The starting design is an 87-residue helical minibinder directed at the PTS system mannose/fructose/N-acetylgalactosamine-transporter subunit IIB from the Terrabacteria group. It sits against a short target helix and the loops on either side. All structures and binding outcomes described here are computed by a model, and none is measured in the laboratory.

Target sequence: MIVQVRLDERLIHGEVTTKWLSHLKATHIVVVNDAMANDKFQRNLLKMSVPTNYKCLILSVEKAIDILNDTRSEKLAIFVVVRNPQDLLTLVENVPSINEVNIANFGYLVKADVENKTMINRCLSLDEDDIRCIRLVQEKVPNNYHQVLSDTQKINIKI

Starting binder sequence: NFLEEFKRRLEEAIREVYGESDSEKVSRDADAVIEFLRSIHKPGGPGRELERRLARLKEDEDDDDAETVRQFIRIVAYAYFLFVENQ

A model of the two together, with the target as the first chain:
Amino acid sequence: MIVQVRLDERLIHGEVTTKWLSHLKATHIVVVNDAMANDKFQRNLLKMSVPTNYKCLILSVEKAIDILNDTRSEKLAIFVVVRNPQDLLTLVENVPSINEVNIANFGYLVKADVENKTMINRCLSLDEDDIRCIRLVQEKVPNNYHQVLSDTQKINIKI
Amino acid sequence: NFLEEFKRRLEEAIREVYGESDSEKVSRDADAVIEFLRSIHKPGGPGRELERRLARLKEDEDDDDAETVRQFIRIVAYAYFLFVENQ
Repeated sequence: MIVQVRLDERLIHGEVTTKWLSHLKATHIVVVNDAMANDKFQRNLLKMSVPTNYKCLILSVEKAIDILNDTRSEKLAIFVVVRNPQDLLTLVENVPSINEVNIANFGYLVKADVENKTMINRCLSLDEDDIRCIRLVQEKVPNNYHQVLSDTQKINIKI
Repeated sequence: NFLEEFKRRLEEAIREVYGESDSEKVSRDADAVIEFLRSIHKPGGPGRELERRLARLKEDEDDDDAETVRQFIRIVAYAYFLFVENQ
């Protein structure tokens, strides 16, 4: 069971990620990013960043769709993290079991120097295509929100 | 100085083991290893946490990645040795 899909451009970020894993009672974290899946050094280092009581997978978008649609995944508590809105939309379009999306962080590390962005808040700075993708995600997944830290309030964001 | 020499030696090891020719990527990879080691280093205890995480990495490898995981472990072990030697 996918307990949450989180949009977070940092992917795994120290204690923030660990607190989310604990809060969600996750057993598995799946990082979905083509570049990280194909960089064996960075992939191994990313796995090292997760405490040993969690199973960590770093997958391409295509492989993540296959694994998350496999019925054997239904018994697991899976926390999914993606870097960008385009990959988030691709997952939501191809993984029907995604029922909860957290639009947490994007645009201040990736595309930091891109012009003509809408600054939603300190955590979200979105260009036109980012907004298009997130709107489509929100249409497909009614249970969506903005929550950076696991102990803060969920914010209903209309992109 | 010691930190520049530490990073330089780590970069050489990464280039040799992985055959990576992109100097900016090698520098970023070295920085990431150093940052990871700082995050787990504690007086009297950090070696055990490193051992547990390396053991998990080894258990999680698939057949096609076994050599790559061994190479990664060599780099991290070498970096940790250098890190401890300079404390």

The target helix, Lys40 to Ser49, presents the hydrophobic side chains of Phe41, Leu45 and Met48. Binder residues Ile14, Tyr18, Val33, Phe72 and Ile75 surround Phe41, while Phe36 and Phe72 cover Leu45 and Met48. From the binder's third helix, Leu54 and Leu57 also meet Met48, and Arg53 and Arg56 donate hydrogen bonds to the target backbone where its helix turns into a loop. At the edges, binder Lys25, Asp60 and Asp65 form salt bridges with target Asp39, Lys55 and Arg43, respectively. Each variant is made from, and compared with, the working design, meaning the best one up to that point.

Under V76L, predicted binding to the target is better. Val76, in the binder's fourth helix, has no consistent contact with the target, whereas the longer leucine just reaches target Met48. The extra reach probably helps fill the hydrophobic space beside the methionine, and leucine also favors a helix more than valine does. This variant becomes the working design.

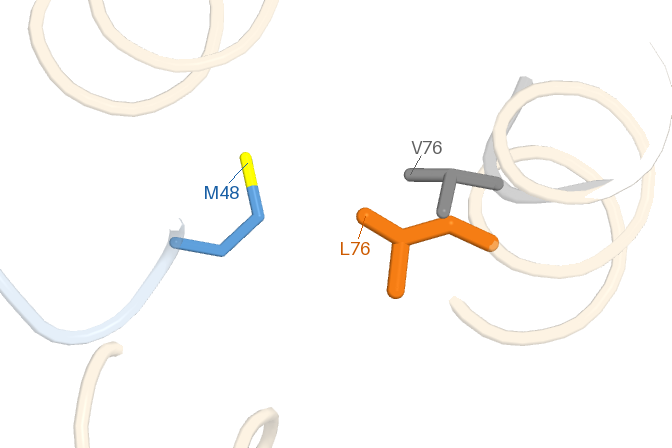
V76L beside target Met48, with the old side chain in gray, the new one in orange and target residues in blue. Dashes in these pictures mark polar contacts in a single prediction; a bond that most other predictions lack is treated as absent in the text.

Predicted affinity with A32S is improved. Ala32, in the second helix, only grazes target Gln42 and Leu45. Serine adds a hydroxyl group with little extra bulk and forms a hydrogen bond to Gln42. This appears to outweigh the loss of a hydrogen bond between binder Tyr18 and the backbone of target Phe41. The mutation joins V76L in the working design.

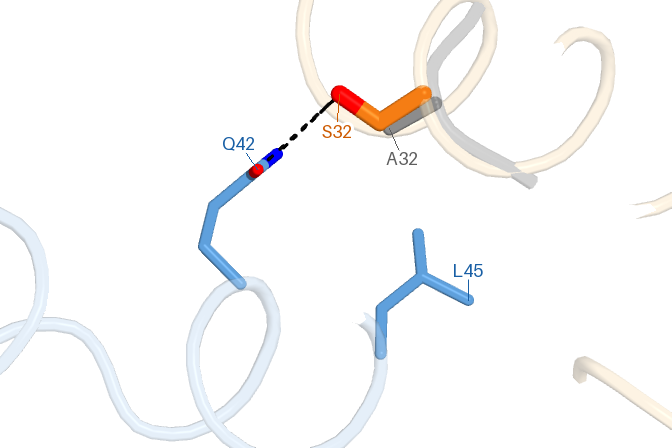
A32S with target Gln42 and Leu45.

For binding to the target, L50K is predicted to be neutral. Leucine and lysine at this third-helix position both make only marginal contact with target Met48, and binder Glu49 gains a hydrogen bond to target Thr52 without a net benefit. The position seems peripheral enough to accept a charge, which a flexible lysine can direct toward solvent. Leu50 is retained.

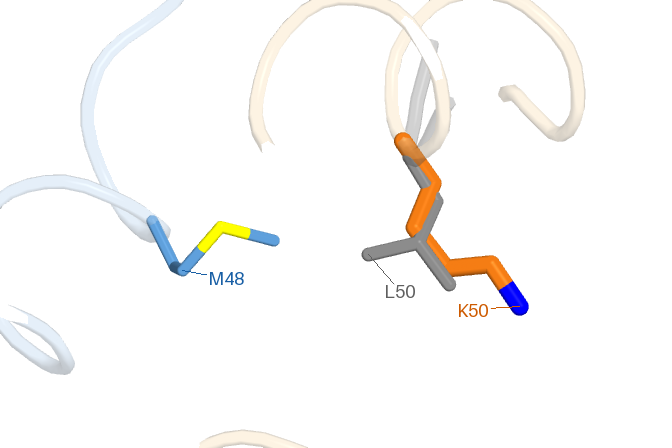
L50K with target Met48.

Under R28F, modelled binding is much worse. Arg28, in the second helix, brushes target Gln42, and the phenylalanine makes only slight contact with Phe41 and Gln42. The neighboring contacts change more. The backbone of binder Ser27 gains hydrogen bonds to target Asp39 and Gln42, but Lys25 loses its salt bridge to Asp39, and binder Asp29 moves away from both Phe41 and the like-charged Asp39. The ring apparently disturbs this polar edge while burying little of itself, and the mutation is discarded.

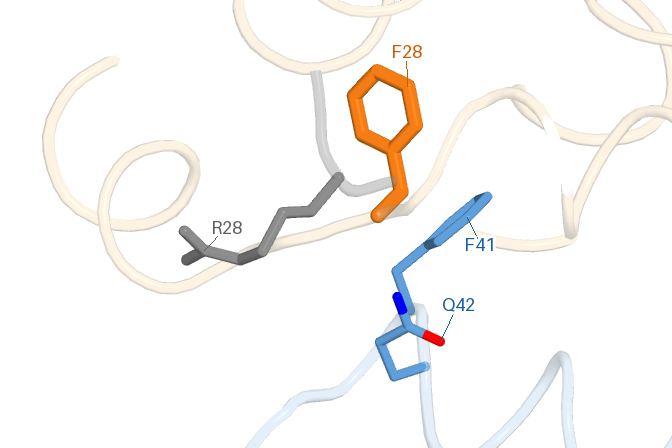
R28F with target Phe41 and Gln42.

Predicted affinity with E49L is severely compromised. In the working design, binder Glu49 of the third helix forms a hydrogen bond to the backbone of target Thr52, which a leucine side chain cannot do. The variant cannot be placed reliably on the target, so its contacts are unknown, and the missing bond is only a possible cause. Glu49 stays.

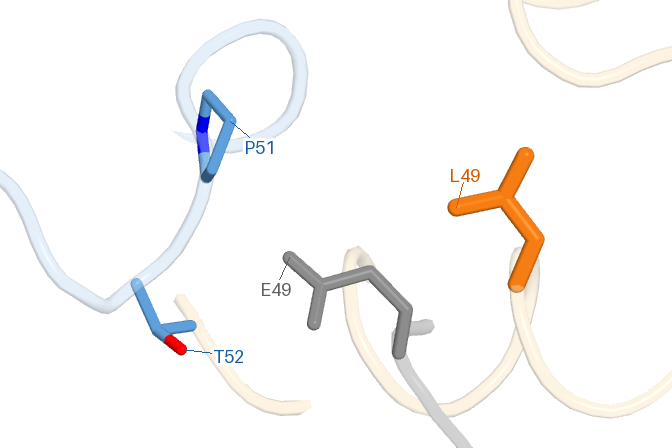
E49L with target Pro51 and Thr52.

For binding to the target, L57P is predicted to be strongly detrimental. Binder Leu57 lies against target Asn44 and Lys47, while the proline keeps no stable contact. Further along the same helix, Glu49 and Arg52 lose their contacts with target Thr52, and Arg53 leaves Val50. Proline lacks the amide hydrogen needed for helical hydrogen bonding, so it probably distorts the third helix as well as removing a packing side chain. It is not adopted.

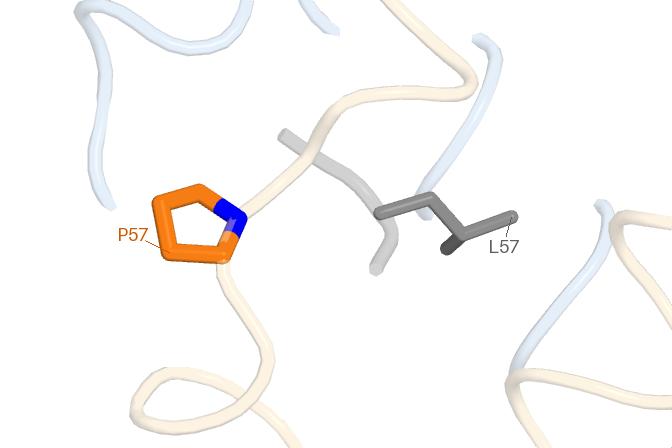
L57P, with the previous binder superimposed on the new pose and no target residue near enough to be drawn.

Under D65L, predicted binding is much worse. Asp65, in the binder's fourth helix, no longer holds its starting salt bridge in the working design, and neither it nor the leucine contacts the target consistently. Elsewhere, binder Leu76 gains contact with target Leu45, but Arg53 loses its hydrogen bond to the Met48 backbone and its contact with Val50, and Leu54 separates from Met48. These changes suggest a shifted pose, although local contacts do not explain why it shifts. The working design is unchanged.

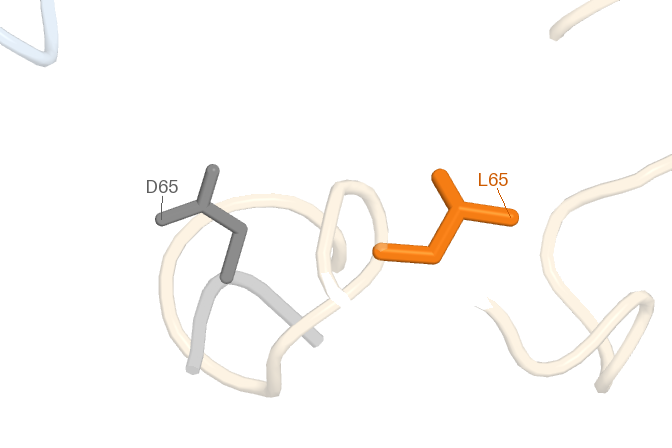
D65L, with the previous binder overlaid on the new pose and no target residue within drawing range.

Predicted affinity with D65H is severely compromised as well. The histidine rests against target Lys40, and binder Val33 gains contact with Leu45, so the added contacts do not account for the result. Both mutations at this position remove a negative charge from the vicinity of target Lys40 and Arg43. Aspartate may therefore contribute electrostatic attraction even without a persistent salt bridge, and it is kept.

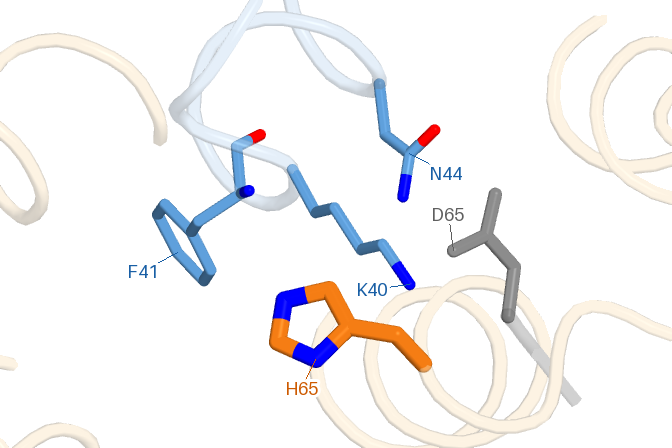
D65H near target Lys40, Phe41 and Asn44, with the previous binder superimposed on the new pose.

For binding to the target, R53H is predicted to be highly detrimental. Binder Arg53 donates a hydrogen bond to the backbone of target Met48 and lies along Met48, Val50 and Thr52. Histidine preserves the hydrogen bond and the contacts with Met48 and Thr52, but does not reach Val50. Binder Glu49 and Arg52 also lose hold of Thr52. The hydrogen bond alone thus seems insufficient, with the length or charge of arginine also contributing. The variant is set aside.

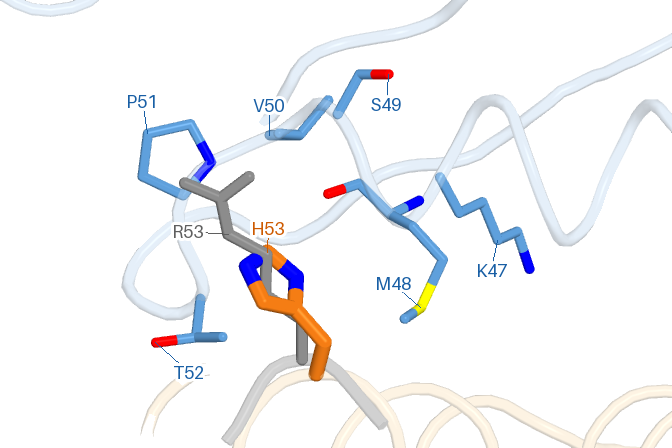
R53H with the target segment from Lys47 to Thr52.

Under R53W, modelled binding is again much worse. Tryptophan keeps contact with target Met48 but gives up the backbone hydrogen bond, Val50 and Thr52. Binder Glu49 and Arg52 again detach from Thr52, and Phe72 loses contact with Met48. The broad, rigid ring probably cannot follow the target loop as a flexible arginine does, so Arg53 remains.

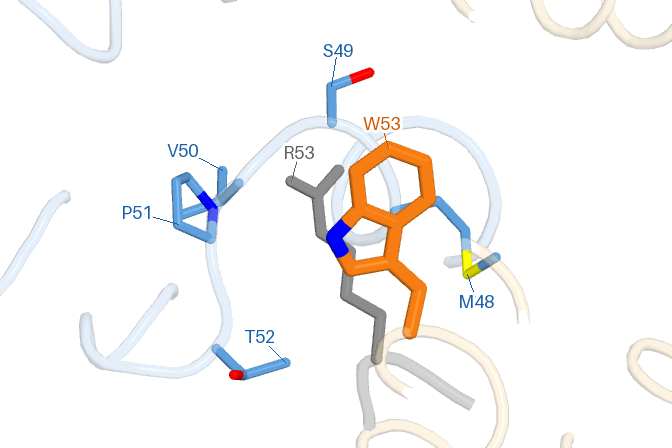
R53W with target Met48, Ser49, Val50, Pro51 and Thr52.

Predicted affinity with I14L+R53L is sharply reduced. In the first helix, Leu14 fits against target Phe41, which Ile14 only grazes in the working design. Leu53 retains contact with Met48 and Thr52 but loses Val50 and the hydrogen bond to Met48, and binder Glu49 loses its bond to the Thr52 backbone. The other position 53 variants make R53L the likelier cause, though the two effects cannot be separated. Neither mutation is carried forward.

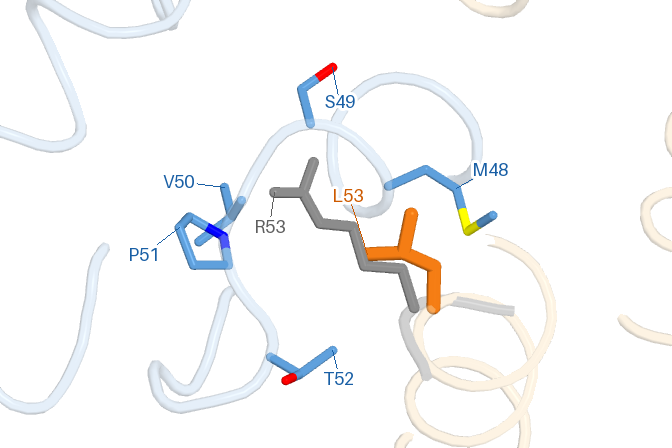
R53L, from the I14L+R53L variant, with the target segment from Met48 to Thr52.

For binding to the target, I75E is predicted to be strongly detrimental. Ile75, in the fourth helix, is part of the hydrophobic surface that receives target Phe41. The glutamate variant yields no dependable pose, so no new contacts can be assigned. Burying a carboxylate beside a phenyl ring is costly and could destabilize either the interface or the binder's own core. Ile75 is retained.

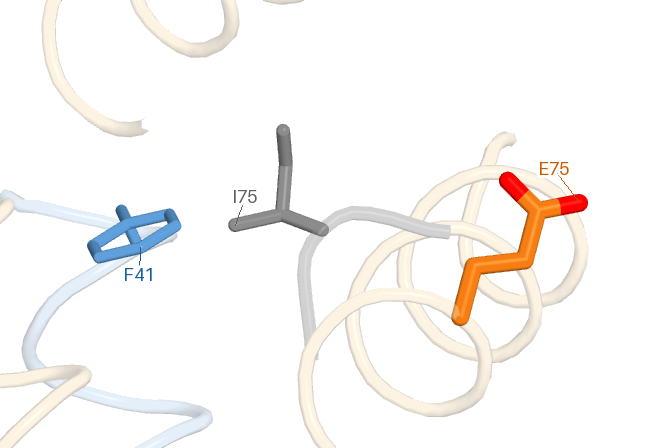
I75E with target Phe41, the variant being superimposed on the pose of the earlier design.

Under Y18L+T68F, predicted binding is better. In the first helix, Leu18 maintains the contact that Tyr18 makes with target Phe41. In the fourth, Thr68 reaches only Lys40, whereas Phe68 meets both Lys40 and Phe41. Binder Ile75 loses contact with Phe41, and Phe72 with Met48. The new ring may enclose Phe41 more effectively while covering the aliphatic part of Lys40, but neither mutation is tested alone, so the gain belongs to the pair. Both enter the working design.

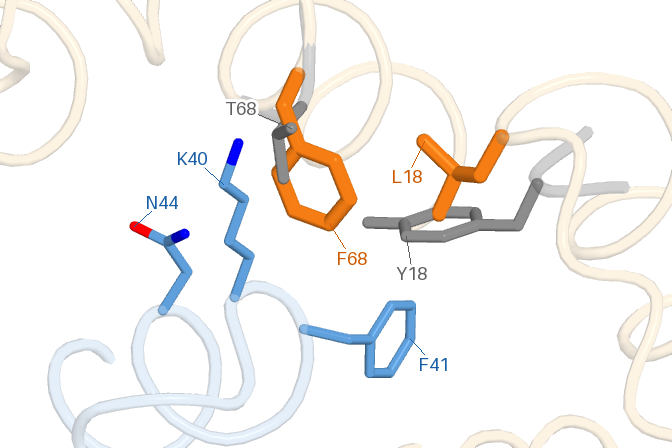
Y18L+T68F with target Lys40, Phe41 and Asn44.

Predicted affinity with F72L is severely compromised. Binder Phe72, in the fourth helix, spans target Phe41, Asn44 and Leu45. Leucine keeps Phe41 and Asn44 but exchanges Leu45 for Met48. Although binder Asp65 gains a hydrogen bond to Asn44, Glu49 and Arg52 lose target Thr52, and Arg53 loses Val50. The smaller side chain probably lets the target helix settle differently, drawing the adjoining loop away from the binder. Phe72 stays.

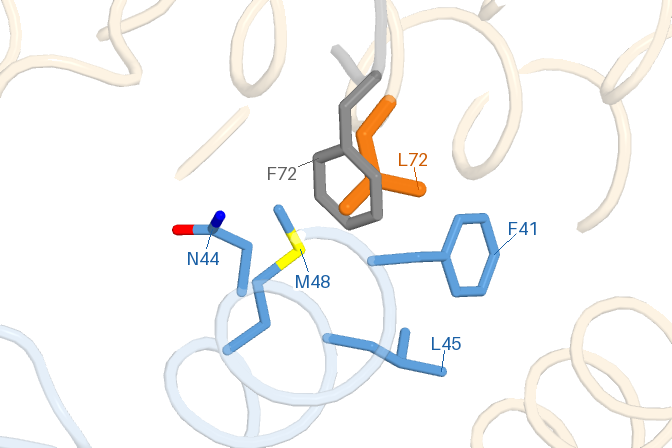
F72L with target Phe41, Asn44, Leu45 and Met48.

For binding to the target, E61A is predicted to be neutral. Position 61 lies in a binder loop, where neither glutamate nor alanine makes lasting contact with the target. This side chain appears to contribute little, and the working design keeps Glu61.

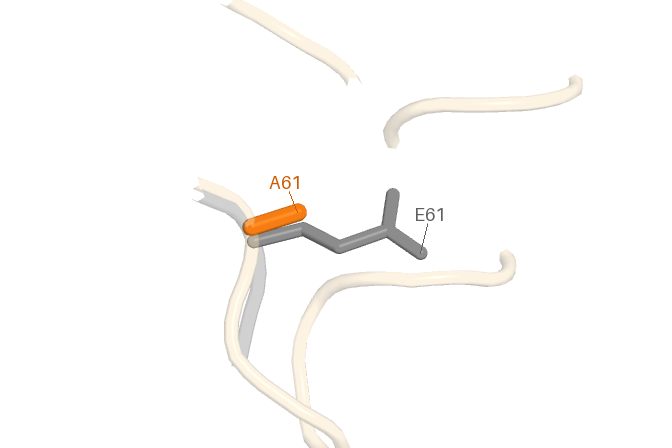
E61A, with no target residue close enough to be drawn.

The best design overall carries Y18L+A32S+T68F+V76L. It is predicted to bind far better than the starting design, and its interface is modelled with confidence.

Final binder sequence: NFLEEFKRRLEEAIREVLGESDSEKVSRDADSVIEFLRSIHKPGGPGRELERRLARLKEDEDDDDAEFVRQFIRILAYAYFLFVENQ

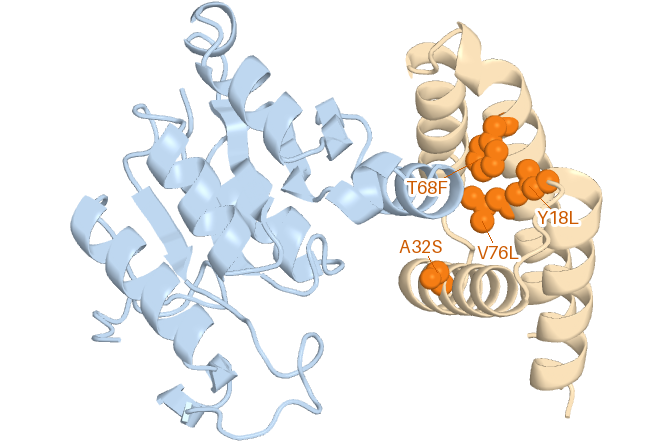
The final complex, with the target in pale blue, the binder in pale orange and the side chains that differ from the start as orange spheres.

The predictions favor a hydrophobic cradle for target Phe41, Leu45 and Met48. Binder Ile14, Leu18, Val33 and Phe68 enclose Phe41, while Phe36, Leu54, Leu57 and Leu76 cover Met48. Position 72, between these groups, favors an aromatic ring over leucine. At one edge, the models favor a small hydrogen-bonding residue at 32 for target Gln42, with Lys25 paired to Asp39. They also favor aspartate at 65, which in the final design forms salt bridges with target Lys40 and Arg43. At the other edge, long, flexible Arg53 and Arg56 bond to the exposed target backbone, and Glu49 and Arg52 hold Thr52.

Positions 50 and 61 tolerate the mutations tried. The predictions argue against a charge at 75, proline within the third helix, and hydrophobic or aromatic replacements for the charged residues at 28, 49, 53 and 65, even where the original side chain makes little direct contact.